Researcher: The target is a nuclear transport factor 2 family protein from Alphaproteobacteria, possibly a single domain of it: MIIEEIRAAIAAKSSALVRRSADDLAALIHPDFLLVTAGGKALTKADYIDVAVRGKFVYHDQQVRELEVRLFGTTAVANMLQDDQYTIEGREVAETFYGLSIFTYVDGRWLWAASQTMLPKSP
The starting binder is a nanobody: QVQLVESGGGLVQAGGSLRLSCAASGITVSENAMAWYRQDPGKQRALVARIFRSGTTRYDDSVKGRFTISRDNAKNTVHLQMNSLKPEDTAVYYCNARVMRERKNYWGQGTQVTVSS

This is the structural model for those sequences.
Amino acid sequence: MIIEEIRAAIAAKSSALVRRSADDLAALIHPDFLLVTAGGKALTKADYIDVAVRGKFVYHDQQVRELEVRLFGTTAVANMLQDDQYTIEGREVAETFYGLSIFTYVDGRWLWAASQTMLPKSP
Amino acid sequence: QVQLVESGGGLVQAGGSLRLSCAASGITVSENAMAWYRQDPGKQRALVARIFRSGTTRYDDSVKGRFTISRDNAKNTVHLQMNSLKPEDTAVYYCNARVMRERKNYWGQGTQVTVSS
Repeated sequence: MIIEEIRAAIAAKSSALVRRSADDLAALIHPDFLLVTAGGKALTKADYIDVAVRGKFVYHDQQVRELEVRLFGTTAVANMLQDDQYTIEGREVAETFYGLSIFTYVDGRWLWAASQTMLPKSP
Repeated sequence: QVQLVESGGGLVQAGGSLRLSCAASGITVSENAMAWYRQDPGKQRALVARIFRSGTTRYDDSVKGRFTISRDNAKNTVHLQMNSLKPEDTAVYYCNARVMRERKNYWGQGTQVTVSS
């Protein structure tokens, strides 16, 4: 199932993020990757990996819920709730984001190609 | 429905050891971040140790190397092994669970730890 392939790709990326593994992240991310931060800054693949591995955010866990996937040829668009737990400058943060992620199918695997997250509206 | 019940507190001499236990019901300890906090009179609760779903742990600097947080998934319990206890470790210790889907923290009633010189 495509949704389970995307779920596995997300889980692999989250595991690599927690382990701060540059090589594993690089293997899961498309060369033309773009992440848009909540502040409107665009990060390339190299920018993202640098922040993930050497930056101030130290991830302890990242889980997704309510995953939905739409297929557009070789592109998958995924939306989810994302539960993040990390430390920044000694301060623990536990927050849930609403996420939109784009994956593209290349050489038999799904690569993370683009993403943006935002705070969900409060009920 | 969610209940956290601490045990294992008490009076111990400096240099001694205690093992705190937190029995959980209504949640699964392996699926949530679990923690021990302490509270001193007139202060807010402070993190002592946390174990994340991933298995990653964090400790307050004052307890690193002396305390160990762990979980027993089969018994749905979380433990705090407290070694080389000092009088400044005296406090009420609380079990905590962070349940992300509910955006909520659950707390036990606390267990007193008293370390005499």
How does it sit?

Modeller: Every structure and outcome here is computed, not measured in an experiment. Numbering runs sequentially along each chain, with no antibody scheme. Two binder loops lie against the target's strands. In CDR2, Arg50 and Arg58 form salt bridges with target Glu92, Phe52 rests on His60 and Gln85, Arg53 touches Gln63, and Ser54 hydrogen-bonds to the His60 backbone. In CDR3, Met100 lies across target Asp83, Gln85, Ala94 and Glu95, Arg101 meets Arg65, and Arg103 pairs with Glu95.

Researcher: Each trial swaps binder residues in the best design so far, the template. Does p.Arg50His + p.Phe52Gln do anything to binding at all?

Modeller: Yes, it is predicted to weaken it greatly, and no reliable pose emerges. The swaps shorten the side chain paired with target Glu92 and replace the ring on His60 and Gln85 with an amide. Either could be responsible. The starting design remains the template.

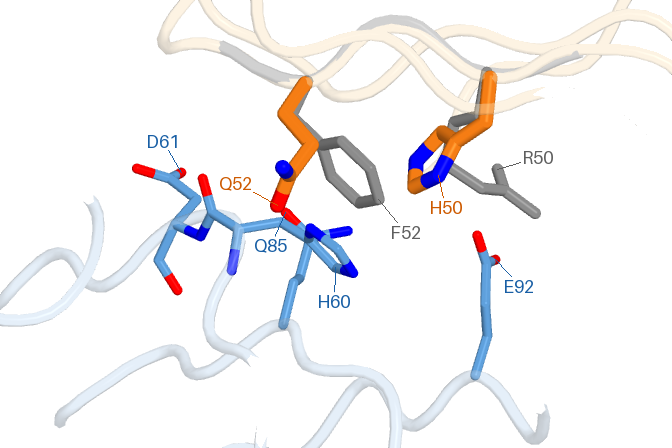
Binder swaps p.Arg50His + p.Phe52Gln, overlaid on the earlier pose near target His60, Gln85 and Glu92, with old side chains gray, new ones orange and target residues blue. Here and below, any dashes link polar atoms that lie close in one sampled model; the text goes by what most predictions agree on, which may be fewer bonds.

Researcher: Is the p.Thr57Ile variant a stronger binder?

Modeller: Yes, it is predicted to be stronger, and it becomes the template. Neither threonine nor isoleucine at this CDR2 position keeps hold of the target. The only new encounter brings binder Arg101 close to the like charge of target Arg65, so the contacts don't explain the gain.

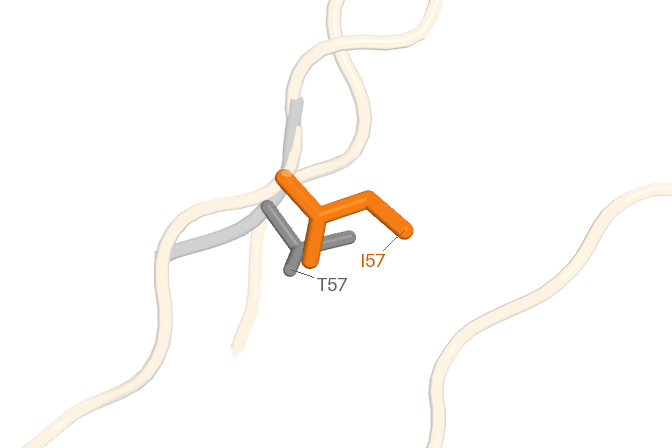
Binder swap p.Thr57Ile, with no target residue near enough to draw.

Researcher: Is binding enhanced by p.Thr56Ser?

Modeller: No, it is essentially unaltered in the prediction. In the template, Thr56 touches target His60 and hydrogen-bonds to its backbone. Serine keeps the touch but loses the bond, while binder Arg53 gains one to target Gln63, which may compensate. Thr56 stays.

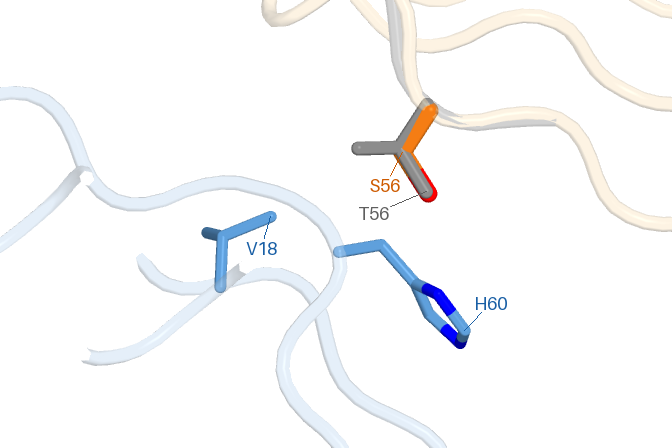
Binder swap p.Thr56Ser beside target Val18 and His60.

Researcher: Would p.Phe52Leu bind more weakly than the template, or more strongly?

Modeller: Far more weakly, most likely, and the model cannot place the binder with confidence. Leucine is still hydrophobic, but it lacks the broad, flat face that phenylalanine lays on target His60 and Gln85. Hydrophobicity alone seems insufficient here, so the template keeps Phe52.

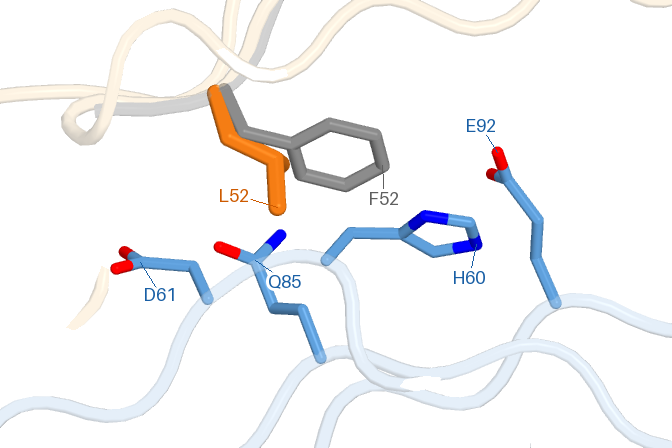
Binder swap p.Phe52Leu, overlaid on the earlier pose near target His60, Gln85 and Glu92.

Researcher: Estimate whether p.Arg58Ile + p.Asn105Asp improves, impairs or maintains binding.

Modeller: It likely improves it, and both swaps enter the template. Position 58 gives up its salt bridge to target Glu92 and its hydrogen bond to the Gly90 backbone, and isoleucine instead nestles against His60 and Glu92. Position 105, in CDR3, has no lasting contact either way.

Meanwhile, binder Arg98 gains a salt bridge with target Glu92 and a hydrogen bond to Gln85, and Phe52 reaches Asp61. Binder Thr56 loses its backbone bond, and Arg101 no longer crowds the charge of target Arg65. One arginine may be taking over from another at Glu92, but neither swap can be credited alone.

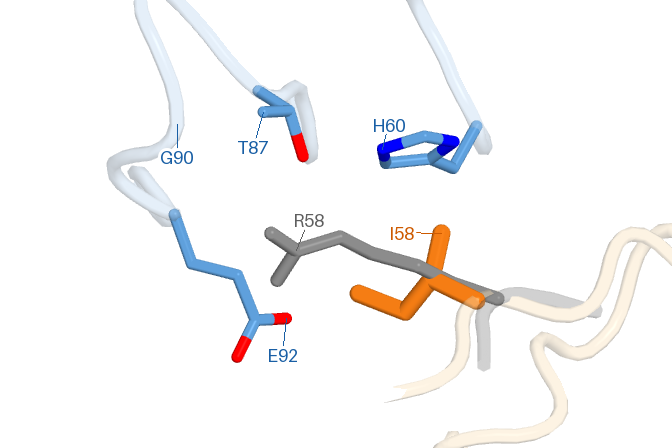
Binder swap p.Arg58Ile among target His60, Thr87, Gly90 and Glu92.

Researcher: Does p.Arg50His by itself do anything to binding?

Modeller: Yes, it sharply weakens predicted binding. Histidine hydrogen-bonds to target Glu92, but the salt bridge from position 50 is gone, and so is the one from binder Arg98. Thr56 regaining its bond to the target's His60 backbone doesn't make up for that. A short, mostly neutral side chain appears to be a poor substitute for a long positive one, and Arg50 stays.

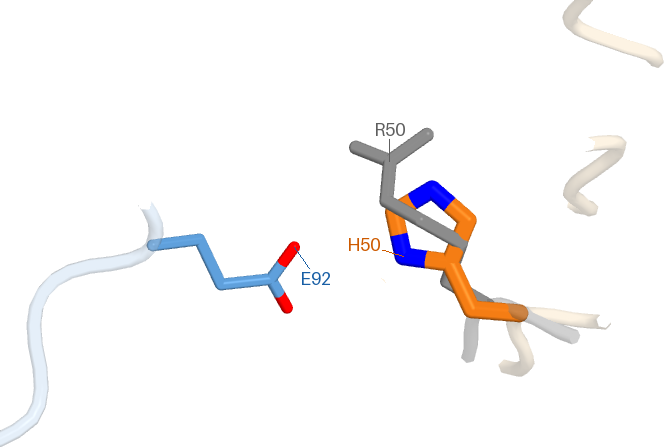
Binder swap p.Arg50His facing target Glu92.

Researcher: Is p.Phe52Ile a stronger binder?

Modeller: No, it is expected to be much weaker, with no trustworthy pose. The template's ring covers target His60, Asp61 and Gln85, and a branched aliphatic side chain presumably cannot match that fit, just as with leucine. The template is unchanged.

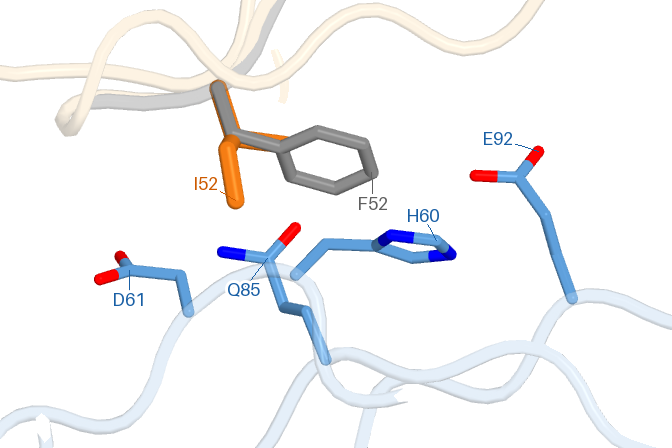
Binder swap p.Phe52Ile, overlaid on the earlier pose near target His60, Asp61, Gln85 and Glu92.

Researcher: Does p.Ser54Arg enhance binding?

Modeller: No, computed binding is about the same. Arginine gives up serine's bond to the target's His60 backbone and stretches to Ser14 and the helix residue Val18. It also forms a salt bridge with Asp61, as binder Arg53 now does, and bonds to the Gln62 backbone. However, binder Phe52 slips off target Asp61, and Thr56 and Ile58 leave His60. The gains and losses seem to cancel, and the swap is not kept.

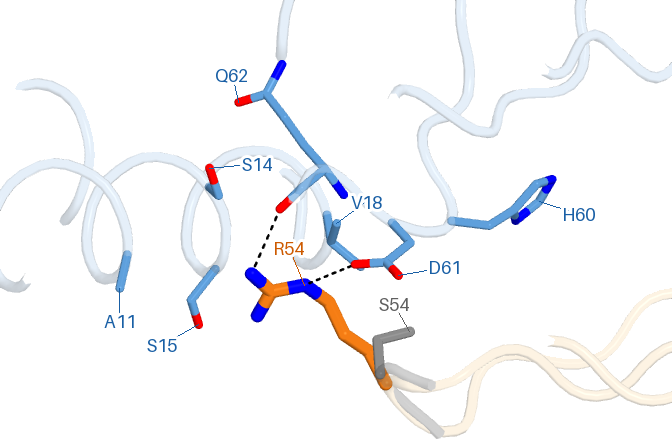
Binder swap p.Ser54Arg with target Ser14, Val18, His60, Asp61 and Gln62.

Researcher: Would p.Thr56Ser + p.Met100Lys be weaker than the template, or stronger?

Modeller: Much weaker, most likely. Met100 spreads over target Asp83, Gln85, Ala94 and Glu95, whereas lysine leaves that patch for a salt bridge with Asp61 and a hydrogen bond to Gln63. Binder Arg98 also loses touch with target Ala94. Ser56 stays on target His60 and gains a hydrogen bond there.

Since p.Thr56Ser was neutral on an earlier template, the vacated methionine patch is the likelier cause, although the lysine isn't tested alone. Neither swap is carried forward.

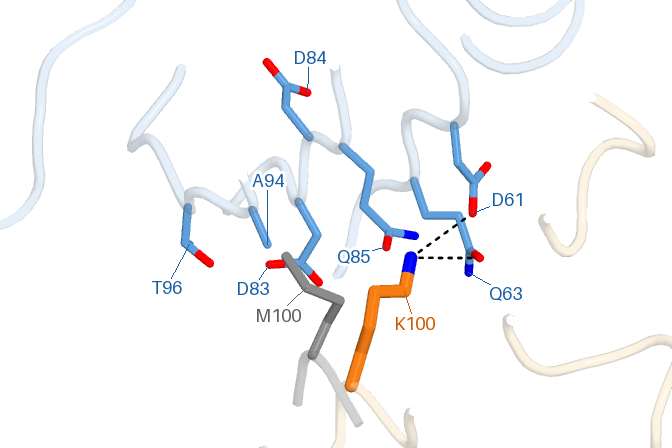
Binder swap p.Met100Lys among target Asp61, Gln63, Asp83, Gln85 and Ala94.

Researcher: What is your estimate for p.Ser54Thr: does it improve, impair or maintain binding?

Modeller: It likely improves it, giving a new template. Threonine keeps the hydrogen bond to the target's His60 backbone and adds contact with Asp61. Binder Arg53 forms a salt bridge with that aspartate, while Phe52 moves off it, and Thr56 trades its packing on His60 for a backbone bond. Unlike arginine, threonine adds bulk while preserving serine's bond, which may be why it comes out ahead.

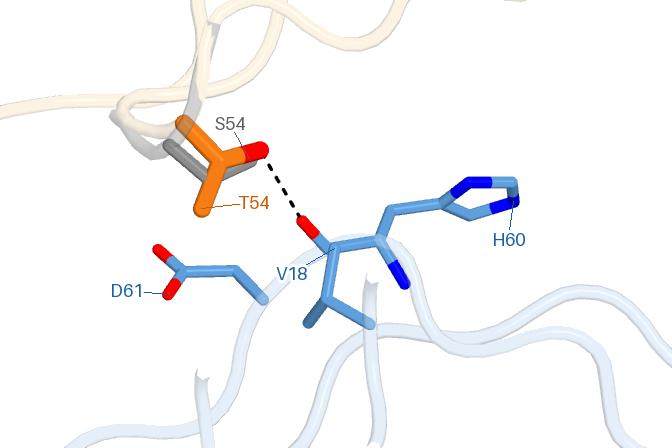
Binder swap p.Ser54Thr next to target Val18, His60 and Asp61.

Researcher: Does p.Arg53Lys + p.Arg101Phe have any effect on binding?

Modeller: Yes, the prediction is that it weakens it. Lys53 still touches target Gln63, but loses arginine's hydrogen bond there and its salt bridge with Asp61. Binder Thr56 loses its backbone bond too. Phe101 leans on target Arg65 as the arginine did. The visible losses point toward position 53, where arginine's forked tip can serve two partners, but the swaps come together. Both are dropped.

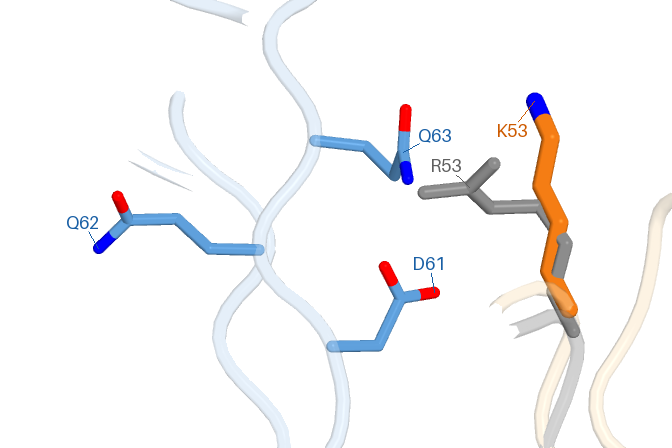
Binder swap p.Arg53Lys alongside target Asp61, Gln62 and Gln63.

Researcher: Is the p.Ile58Leu variant any stronger?

Modeller: No, it is modelled to bind about as well. Leucine sits against target His60 and Glu92 just as isoleucine does, so this spot seems indifferent to where the side chain branches. Ile58 stays.

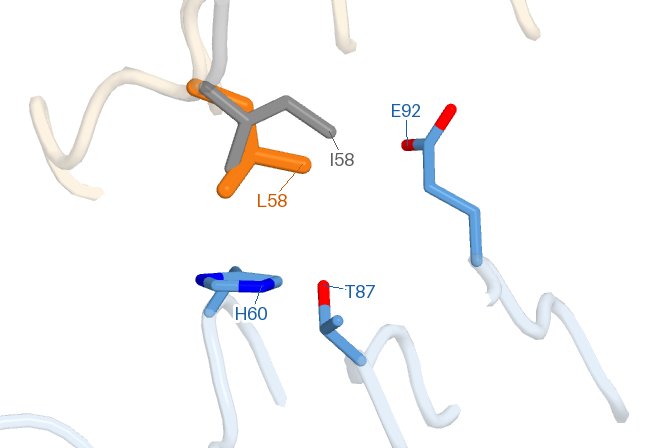
Binder swap p.Ile58Leu near target His60, Thr87 and Glu92.

Researcher: Is binding enhanced by p.Phe52Gly?

Modeller: No, it is greatly diminished in the prediction, and the pose becomes uncertain. Glycine leaves no side chain to cover target His60 and Gln85, and may also loosen CDR2. With leucine and isoleucine, this suggests that the ring is an anchor. The template keeps it.

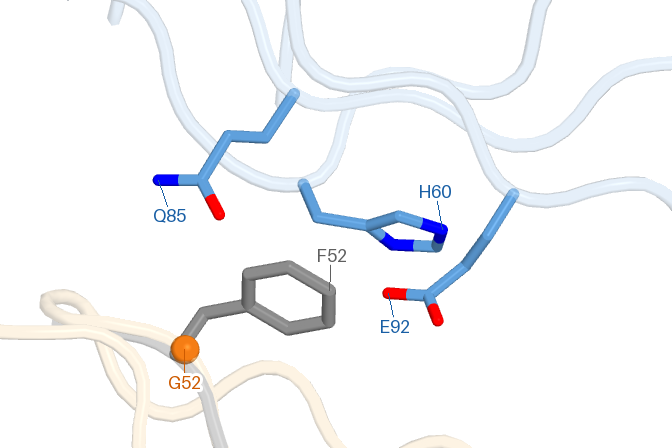
Binder swap p.Phe52Gly, overlaid on the earlier pose near target His60, Gln85 and Glu92.

Researcher: Would p.Arg98Ser bind more weakly or more strongly?

Modeller: Far more weakly, most likely. From CDR3, Arg98 pairs with target Glu92, hydrogen-bonds to Gln85 and lies on Ala94. Serine keeps none of these contacts, presumably lacking both the reach and the charge, and binder Ile58 also comes away from target His60. Arg98 is retained.

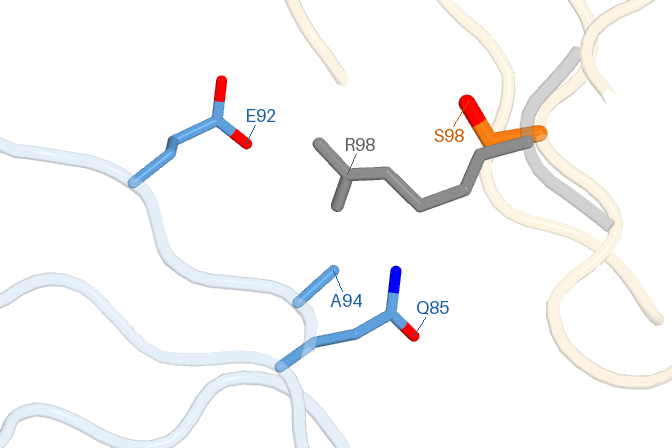
Binder swap p.Arg98Ser opposite target Gln85, Glu92 and Ala94.

Researcher: Estimate whether p.Arg101Ser improves, impairs or maintains binding.

Modeller: It likely maintains it, so the template stands. Serine still touches target Arg65, and no other contact changes. Arginine facing arginine probably contributes little. That fits position 53 being behind the loss with p.Arg53Lys + p.Arg101Phe, though phenylalanine could behave differently from serine.

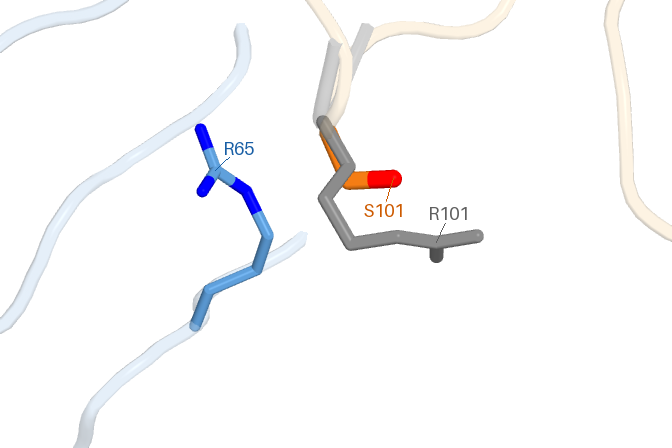
Binder swap p.Arg101Ser beside target Arg65.

Researcher: Does p.Phe52Leu + p.Arg98Ile change binding at all?

Modeller: Yes, predicted binding falls steeply, with no dependable pose. The pair removes both the ring on target His60 and Gln85 and the arginine linking Gln85, Glu92 and Ala94. Leucine alone was enough to unsettle an earlier template, so this says little about isoleucine at 98. Neither is kept.

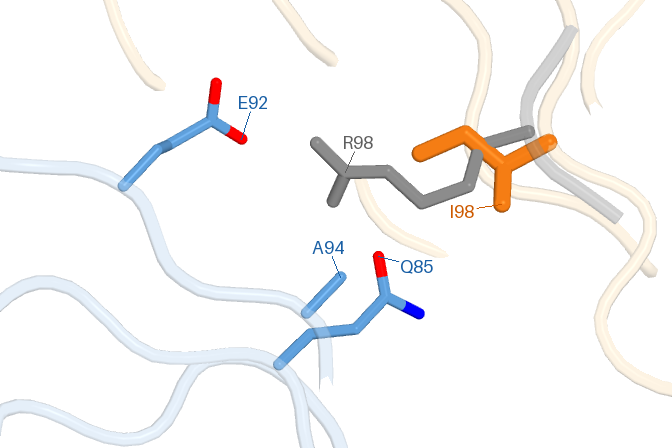
Binder swap p.Arg98Ile, overlaid on the earlier pose near target Gln85, Glu92 and Ala94.

Researcher: Is p.Arg50Glu a stronger binder?

Modeller: No, it is predicted to be far weaker and is not adopted. The salt bridge with target Glu92 gives way to two neighbouring negative charges. Binder Ile58 loses both His60 and Glu92, and Thr56 loses its backbone bond. Repulsion plausibly pushes this part of CDR2 away. Together with the histidine result, it argues for a positive charge here.

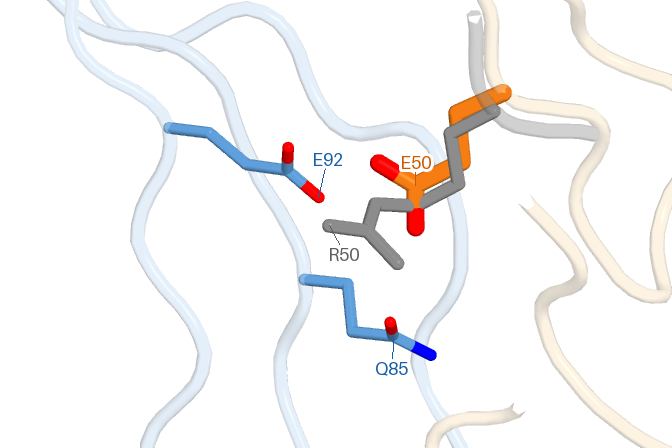
Binder swap p.Arg50Glu near target Gln85 and Glu92.

Researcher: Which design comes out best overall?

Modeller: The one carrying p.Ser54Thr + p.Thr57Ile + p.Arg58Ile + p.Asn105Asp. It is predicted to bind far better than the start, with a confidently modelled interface. Its sequence is: QVQLVESGGGLVQAGGSLRLSCAASGITVSENAMAWYRQDPGKQRALVARIFRTGTIIYDDSVKGRFTISRDNAKNTVHLQMNSLKPEDTAVYYCNARVMRERKDYWGQGTQVTVSS

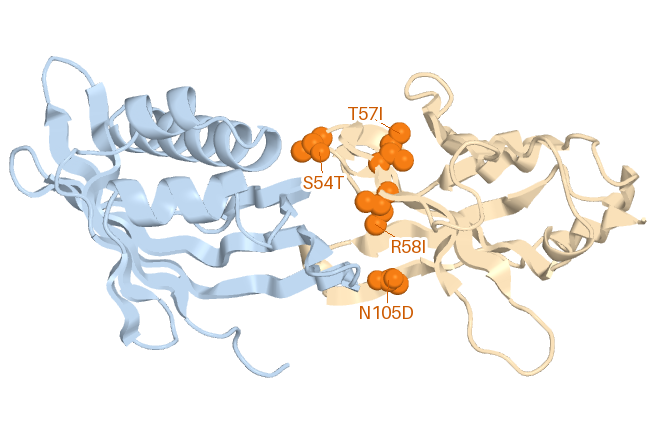
The whole final complex, with the target pale blue, the binder pale orange and side chains that differ from the start as orange spheres.

Researcher: So what does this target want from a binder?

Modeller: The predictions favor an aromatic ring at binder position 52, lying on target His60 and Gln85, and arginines at 50 and 98, both paired with target Glu92. Less directly, they support Met100 on the patch around target Ala94, and Arg53 spanning Asp61 and Gln63.

Threonine is favored at binder position 54, where it bonds to the target's His60 backbone and touches Asp61. Isoleucine and leucine serve equally at 58, and 101 tolerates serine. Ile57 helps for no visible reason, and the contribution of Asp105 is unresolved.

The predictions argue against aliphatic side chains or glycine at 52, histidine or an acid at 50, serine at 98 and probably lysine at 100. They also suggest that a new salt bridge is worth little when it costs existing packing on the target's strands.